Designing a minibinder against the UPF0102 protein C900_02111

The target is the UPF0102 protein C900_02111 from Bacteroidota.

Target sequence: MPKDKKTKTSSRKQEASHQKTGREGEAAACDFLIKKGYEILETNYRYKKSEIDIIAKKEQLLVFIEVKTKSYSSFGYPEEAVNTRKAQKVIEGAENYIYELNWEKNIRFDIIAIDNSTNEILHLEDAFY

Starting binder sequence: PPYTKEEYLEYLETAKKIDEFIEKYVKDKKDADFFYRVMDIFGGNLVAFIALYRYLKEKYLGQ

This is the structural model for those sequences.
Amino acid sequence: MPKDKKTKTSSRKQEASHQKTGREGEAAACDFLIKKGYEILETNYRYKKSEIDIIAKKEQLLVFIEVKTKSYSSFGYPEEAVNTRKAQKVIEGAENYIYELNWEKNIRFDIIAIDNSTNEILHLEDAFY
Amino acid sequence: PPYTKEEYLEYLETAKKIDEFIEKYVKDKKDADFFYRVMDIFGGNLVAFIALYRYLKEKYLGQ
């Protein structure tokens, strides 16, 4: 139905029209992960104040992934520069997802960097710890 | 608050370590250029820089 991932956005074309680079990066990351044998379980998962870009599974490993693309500015803003609290919020969402799924096996937190100018991708496995 | 003074100093230290690592150990120019672009992508994100530095040490030194 149009309100799920098939429509790319649930209710908001204004956001999509101005945020396409971020959505294109997430789509590329999903395709990259699928080619590496991951099953995509969620995109843009939200729980309270947390947001997780991709939740994926490979064999008995549940992986929570943050996707980073080049920002407009080469310099990060203060909240982006040293944002350990974003990591804490990702952990909160991940804990909720693990609880809801009753997942009892291994988990991992990854970062995927995408250079939109070259389409080169770097997958940093086990990046949060 | 998104960071402490200590976290900011760790970010700067980590950035310097990555730069020095690429200069010393990443001999393929195209690979080095790519890792510098990844640093730009991560721009000021301490967690991502720590992860990148750990990845580089493992990839090039087996650590």

All structures and binding outcomes here are computed predictions, not measurements.

The first design makes Phe21→Leu and Phe35→Tyr. In helix 1, Phe21 has no lasting target contact, while Phe35 in helix 2 rests against the target's Leu122. The pair is predicted to improve binding, and this becomes the working design. Neither new residue holds a steady contact. Binder Phe34 gains the target's Ile121 and binder Ile41 loses its Lys70, which does not clearly explain the gain.

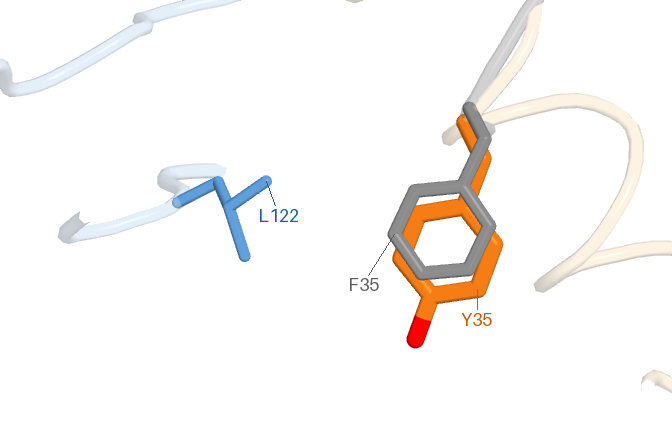
Phe35→Tyr beside target Leu122, with the old side chain gray, the new one orange and target residues blue. These views use one predicted model apiece and draw its polar contacts as dashes; some don't hold up in repeat predictions, and the text doesn't count them.

Next come Pro2→Val and Arg54→Trp. Pro2, in the opening loop, grazes the target's Ala81, and Arg54 in helix 3 hydrogen-bonds to the backbone of target Asp126. In this variant, the binder's predicted hold is much weaker, and both edits are dropped. No reliable binding arrangement emerges. Tryptophan may be unable to reproduce arginine's long, flexible reach to the backbone, though either edit could be responsible.

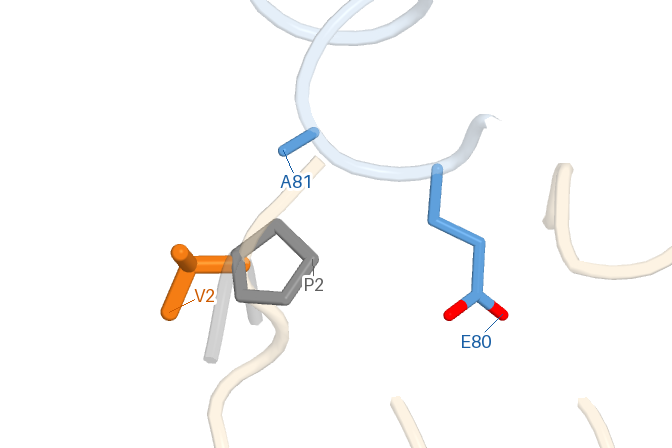
Pro2→Val near target Glu80 and Ala81, overlaid on the earlier pose.

Phe34→Trp is paired with Ala48→Val. Phe34 in helix 2 lies against the target's Glu120, Ile121 and Leu122, while Ala48 in helix 3 brushes its Ile111 and Leu124. Per the model, the pair greatly impairs recognition and is discarded. The binder cannot be placed with confidence. Both edits add bulk at the interface, so crowding is plausible.

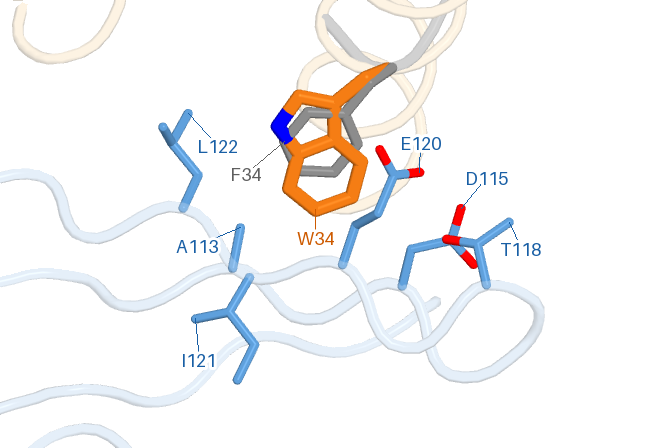
Phe34→Trp near target Glu120, Ile121 and Leu122, overlaid on the earlier pose.

The following design makes Tyr3→Asp and Arg37→Gly. Tyr3, in the opening loop, has no steady contact here, whereas Arg37 in helix 2 forms salt bridges with the target's Asp115 and Glu120. This binder is predicted to fall far below the working design and is set aside. Its position on the target is uncertain. Glycine removes the charge pairing and tends to loosen helices, making it the likelier culprit.

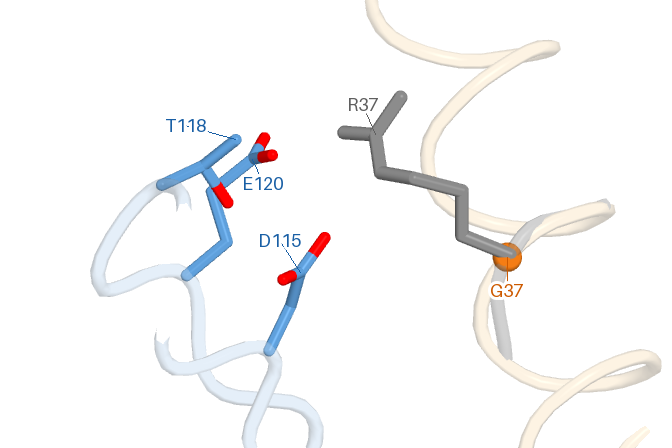
Arg37→Gly near target Asp115 and Glu120, overlaid on the earlier pose.

Tyr11→His changes a helix 1 residue with no persistent target contact. It is predicted to make little difference to binding and is not kept. Histidine also stays unengaged, which fits the neutral result.

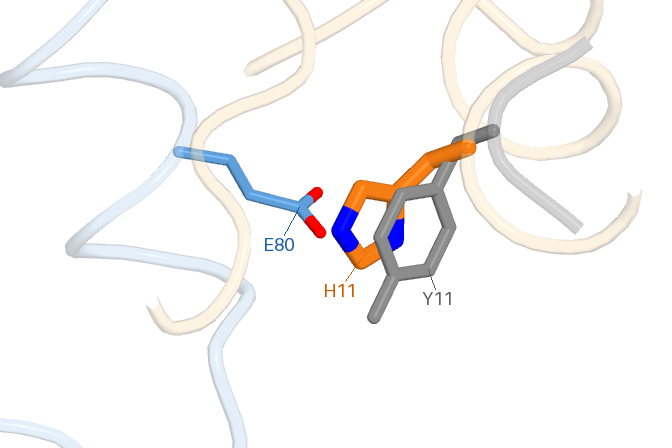
Tyr11→His near target Glu80.

Phe34→Thr now accompanies Ala48→Val, replacing the ring against target Glu120, Ile121 and Leu122 and the methyl near target Ile111 and Leu124. The modelled hold is far weaker, and the working design stands. Again no dependable pose appears. Threonine offers less hydrophobic surface and suits helices poorly, but Val48, shared with the Trp34 design, could explain both losses.

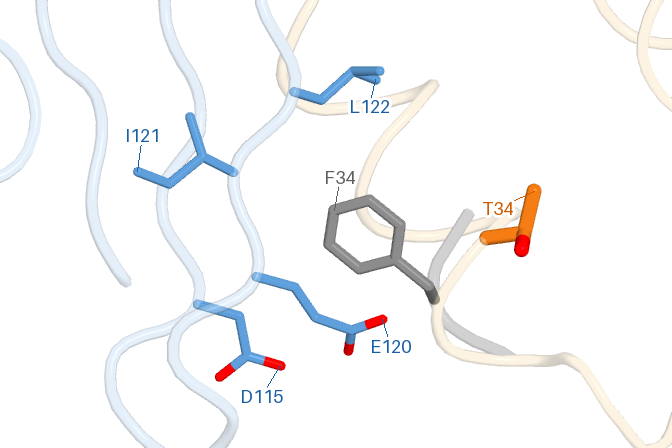
Phe34→Thr near target Glu120, Ile121 and Leu122, overlaid on the earlier pose.

Asn45→Asp alters the loop between helices 2 and 3, where asparagine lightly touches the target's Lys68, Glu80 and Asn83. Per the model, it probably enhances recognition, and it joins the working design. Asp45 sits against target Lys68 and Asn83, forming a salt bridge with the lysine. That attraction apparently outweighs repulsion from the target's nearby Glu66.

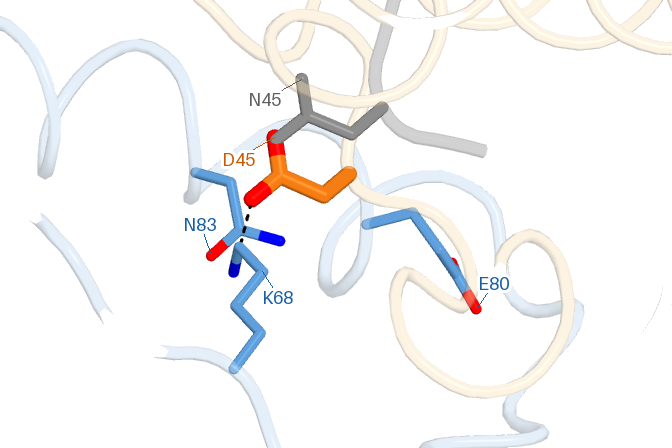
Asn45→Asp with target Lys68, Glu80 and Asn83.

Tyr3→Met and Tyr8→Gln replace rings that now lean on the target's Ala81 and, from helix 1, its Tyr77. The binder bearing them is predicted to outperform the working design and takes its place. Met3 only skims Ala81, and Gln8 has no steady partner, so the contacts do not explain the improvement.

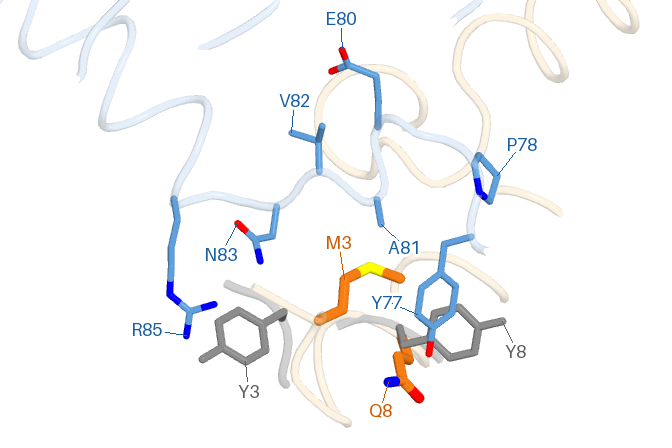
Tyr3→Met and Tyr8→Gln beside target Tyr77, Pro78 and Ala81.

Lys5→Glu and Glu58→Lys reverse charges in helices 1 and 3, where neither residue steadily touches the target. Together they are predicted to improve binding and are carried forward. The new residues also lack contacts. One possibility is helix stabilization, since negative charge suits a helix's start and positive charge its end.

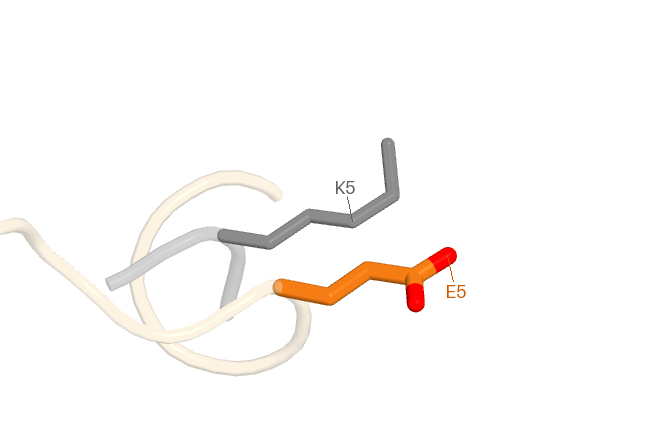
Lys5→Glu, with no target residue close enough to draw.

The next pair is Pro2→His and Asp45→Ser. Pro2 brushes the target's Glu80, and Asp45 pairs with its Lys68. The predicted hold is much weaker, so neither edit stays. His2 finds no regular partner, and Ser45 hydrogen-bonds to target Asn83. Losing the salt bridge probably matters, consistent with aspartate's advantage over asparagine, although His2 may contribute.

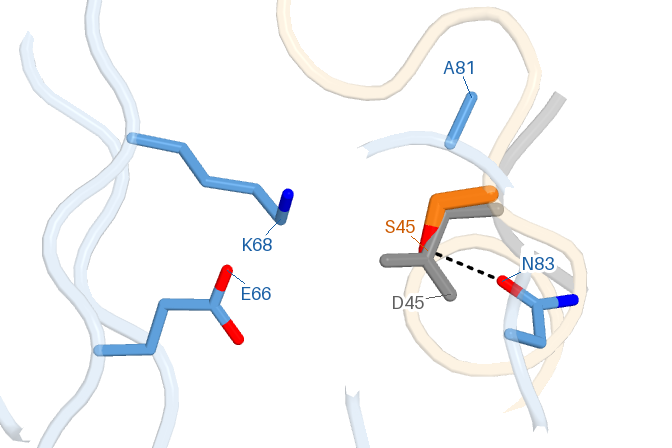
Asp45→Ser with target Glu66, Lys68 and Asn83.

Ile41→Glu comes with Tyr55→Phe. Ile41 in helix 2 nestles against the target's Lys68, Thr69 and Asp115, and Tyr55 in helix 3 covers its Leu122 and Leu124. Per the model, recognition suffers greatly, and the pair is discarded. Phe55 keeps both leucine contacts, while Glu41 touches target Lys70 and brings negative charge close to Asp115. That repulsion and the lost hydrophobic packing are the likelier causes.

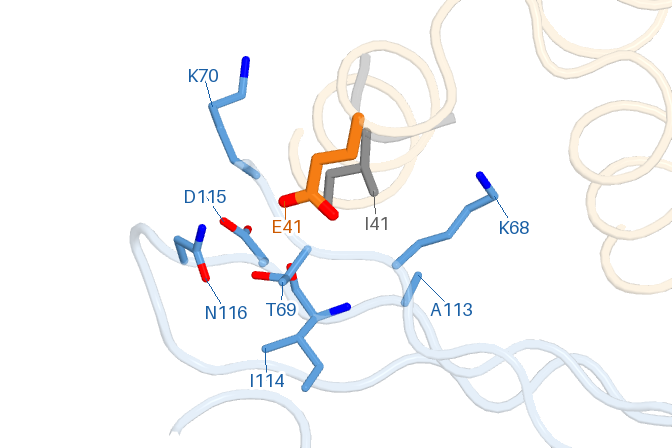
Ile41→Glu among target Lys68, Thr69, Lys70 and Asp115.

Pro1→Ser changes the binder's first residue, which rests on the target's Arg85. This binder is predicted to perform like the working design, which stays unchanged. Serine hydrogen-bonds to Arg85, apparently an even trade for proline's packing.

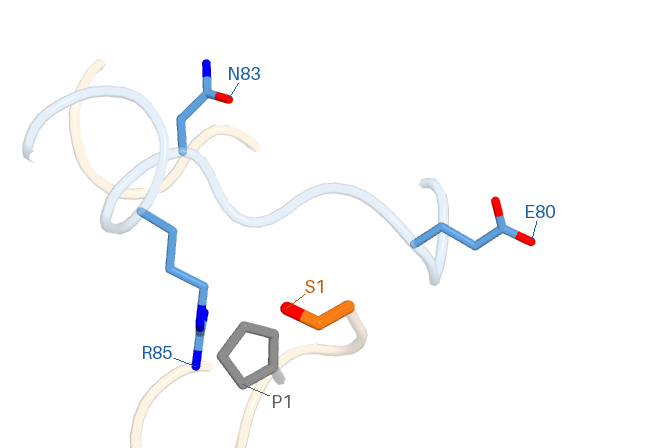
Pro1→Ser near target Asn83 and Arg85.

Phe34→Ala and Ile41→Arg replace the helix 2 side chains that meet target Glu120 to Leu122 and target Lys68, Thr69 and Asp115, respectively. They are predicted to impair binding severely and are dropped. No trustworthy complex results. Alanine gives up the ring's packing, and arginine may be too long or too positive beside Lys68, but the effects cannot be separated.

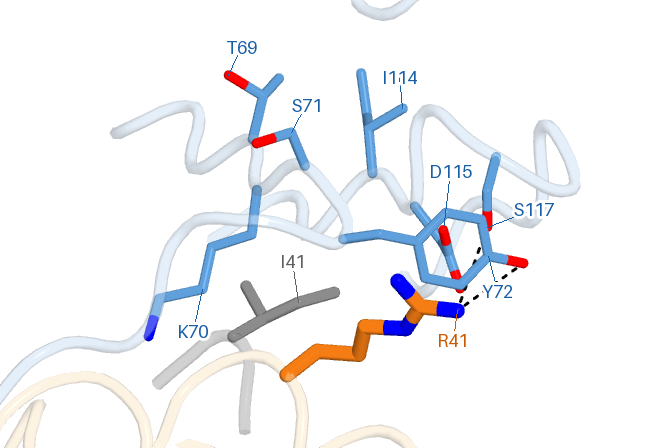
Ile41→Arg near target Thr69, Lys70 and Asp115.

Phe34→Asp is combined with Val47→Asp. Phe34 again starts against target Glu120 to Leu122, and Val47 in helix 3 meets the target's Phe128. The computed hold is far weaker, and the variant is left behind. The binder shifts: Asp34 still touches Leu122 but sits near the like-charged Glu120, and Asp47 turns to target Arg85 and the backbone of target Lys86. Binder Arg54 also loses its backbone hydrogen bond. Acids seem poor substitutes for these hydrophobic contacts.

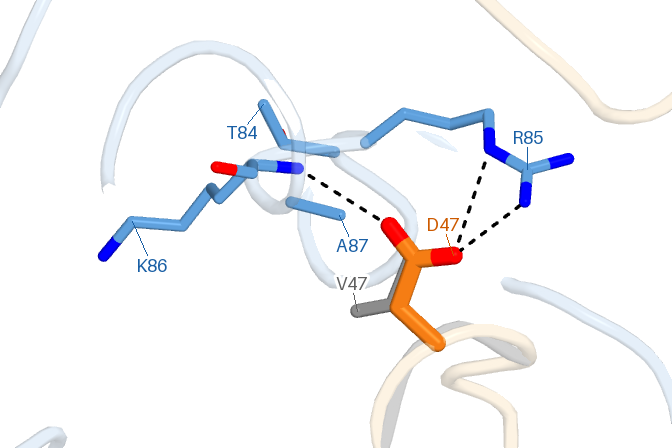
Val47→Asp near target Arg85 and Lys86, with the old binder overlaid on the new pose.

Ala48→Gln enlarges the small residue facing the target's Ile111 and Leu124. Per the model, it probably impairs recognition, and it is not kept. Gln48 presses against target Lys68 and Ile111, while binder Asp45 loses its salt bridge to Lys68. Together with the Val48 designs, this suggests there is little spare room here.

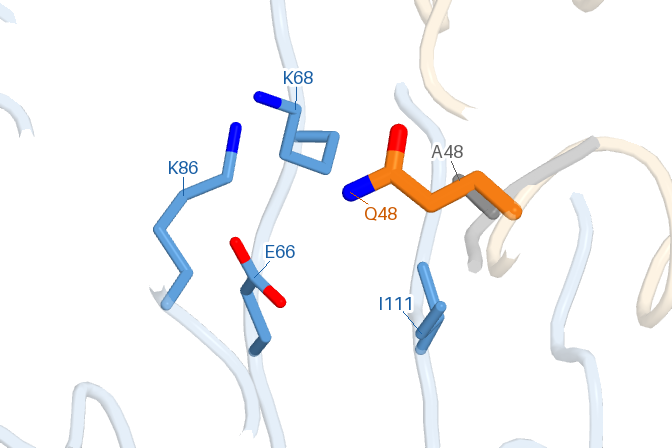
Ala48→Gln among target Glu66, Lys68 and Ile111.

Another design combines Pro1→Ser, Leu9→Lys, Asp40→Arg and Gly43→Ala. Pro1 rests on target Arg85, and Asp40 in helix 2 grazes target Lys70. Leu9 in helix 1 and Gly43 in the loop after helix 2 have no steady contacts. This binder is predicted to outperform the working design and replaces it. Arg40 lies along target Tyr72, Ser73 and Ser74, with a backbone-to-backbone hydrogen bond to Tyr72, and Ala43 meets target Tyr72 and Phe75. Binder Gln8 and Leu12 reach target Pro78, and binder Tyr11 hydrogen-bonds to the Phe75 backbone. Ser1, neutral on its own, makes only light contact, and Lys9 makes no steady one. Engaging this target loop probably explains the gain, though no single edit can be credited.

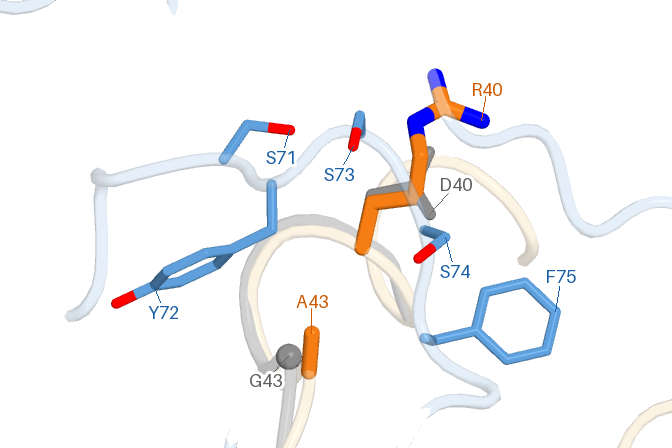
Asp40→Arg and Gly43→Ala beside target Tyr72 to Phe75, with the old binder overlaid on the new pose.

Glu23→Asp and Met39→Ile change a helix 1 residue without steady contacts and a helix 2 residue lying against the target's Phe75. The pair is predicted to impair binding and is dropped. Neither replacement engages the target, and binder Gln8, Tyr11 and Leu12 lose their links to target Phe75 and Pro78. Branched isoleucine may lack the reach with which methionine steadies that loop, although Asp23 is not ruled out.

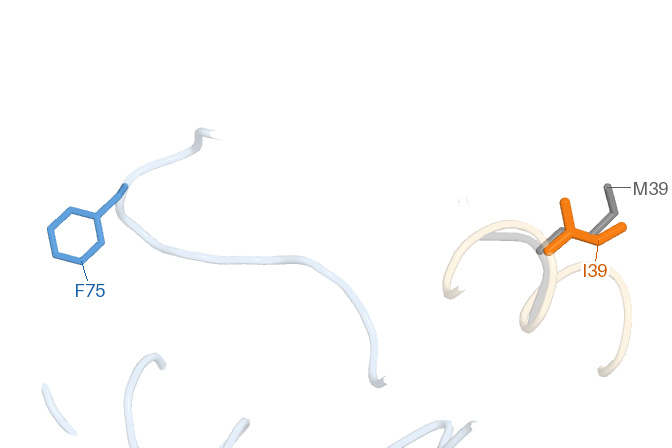
Met39→Ile beside target Phe75.

The best design carries Pro1→Ser, Tyr3→Met, Lys5→Glu, Tyr8→Gln, Leu9→Lys, Phe21→Leu, Phe35→Tyr, Asp40→Arg, Gly43→Ala, Asn45→Asp and Glu58→Lys. It is predicted to bind far better than the starting binder, with a confidently modelled interface.

Final binder sequence: SPMTEEEQKEYLETAKKIDELIEKYVKDKKDADFYYRVMRIFAGDLVAFIALYRYLKKKYLGQ

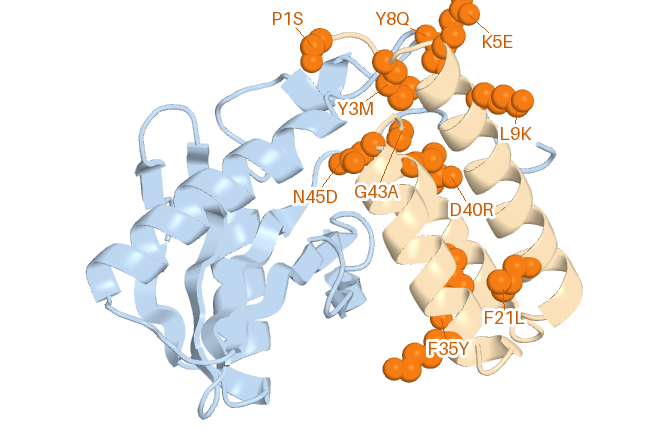
The final complex, with the target pale blue, the binder pale orange and side chains that differ from the start as orange spheres.

The predictions favor hydrophobic cover over the target's Ile111, Ala113, Leu122 and Leu124, supplied by binder Phe34, Val38, Phe42 and Tyr55, with Ile41 beside target Lys68 and Val47 on target Phe128. Around this core, they favor binder Arg37 facing target Asp115 and Glu120, binder Asp45 facing target Lys68, and binder Arg54 reaching the backbone of target Asp126. They also favor engaging the target loop from Tyr72 to Pro78 through a flexible Met39, a long Arg40, a small Ala43 and the binder's helix 1. They disfavor acids at binder positions 34, 41 and 47, added bulk at 48, and loss of the salt bridges, though most of these cautions rest on paired edits.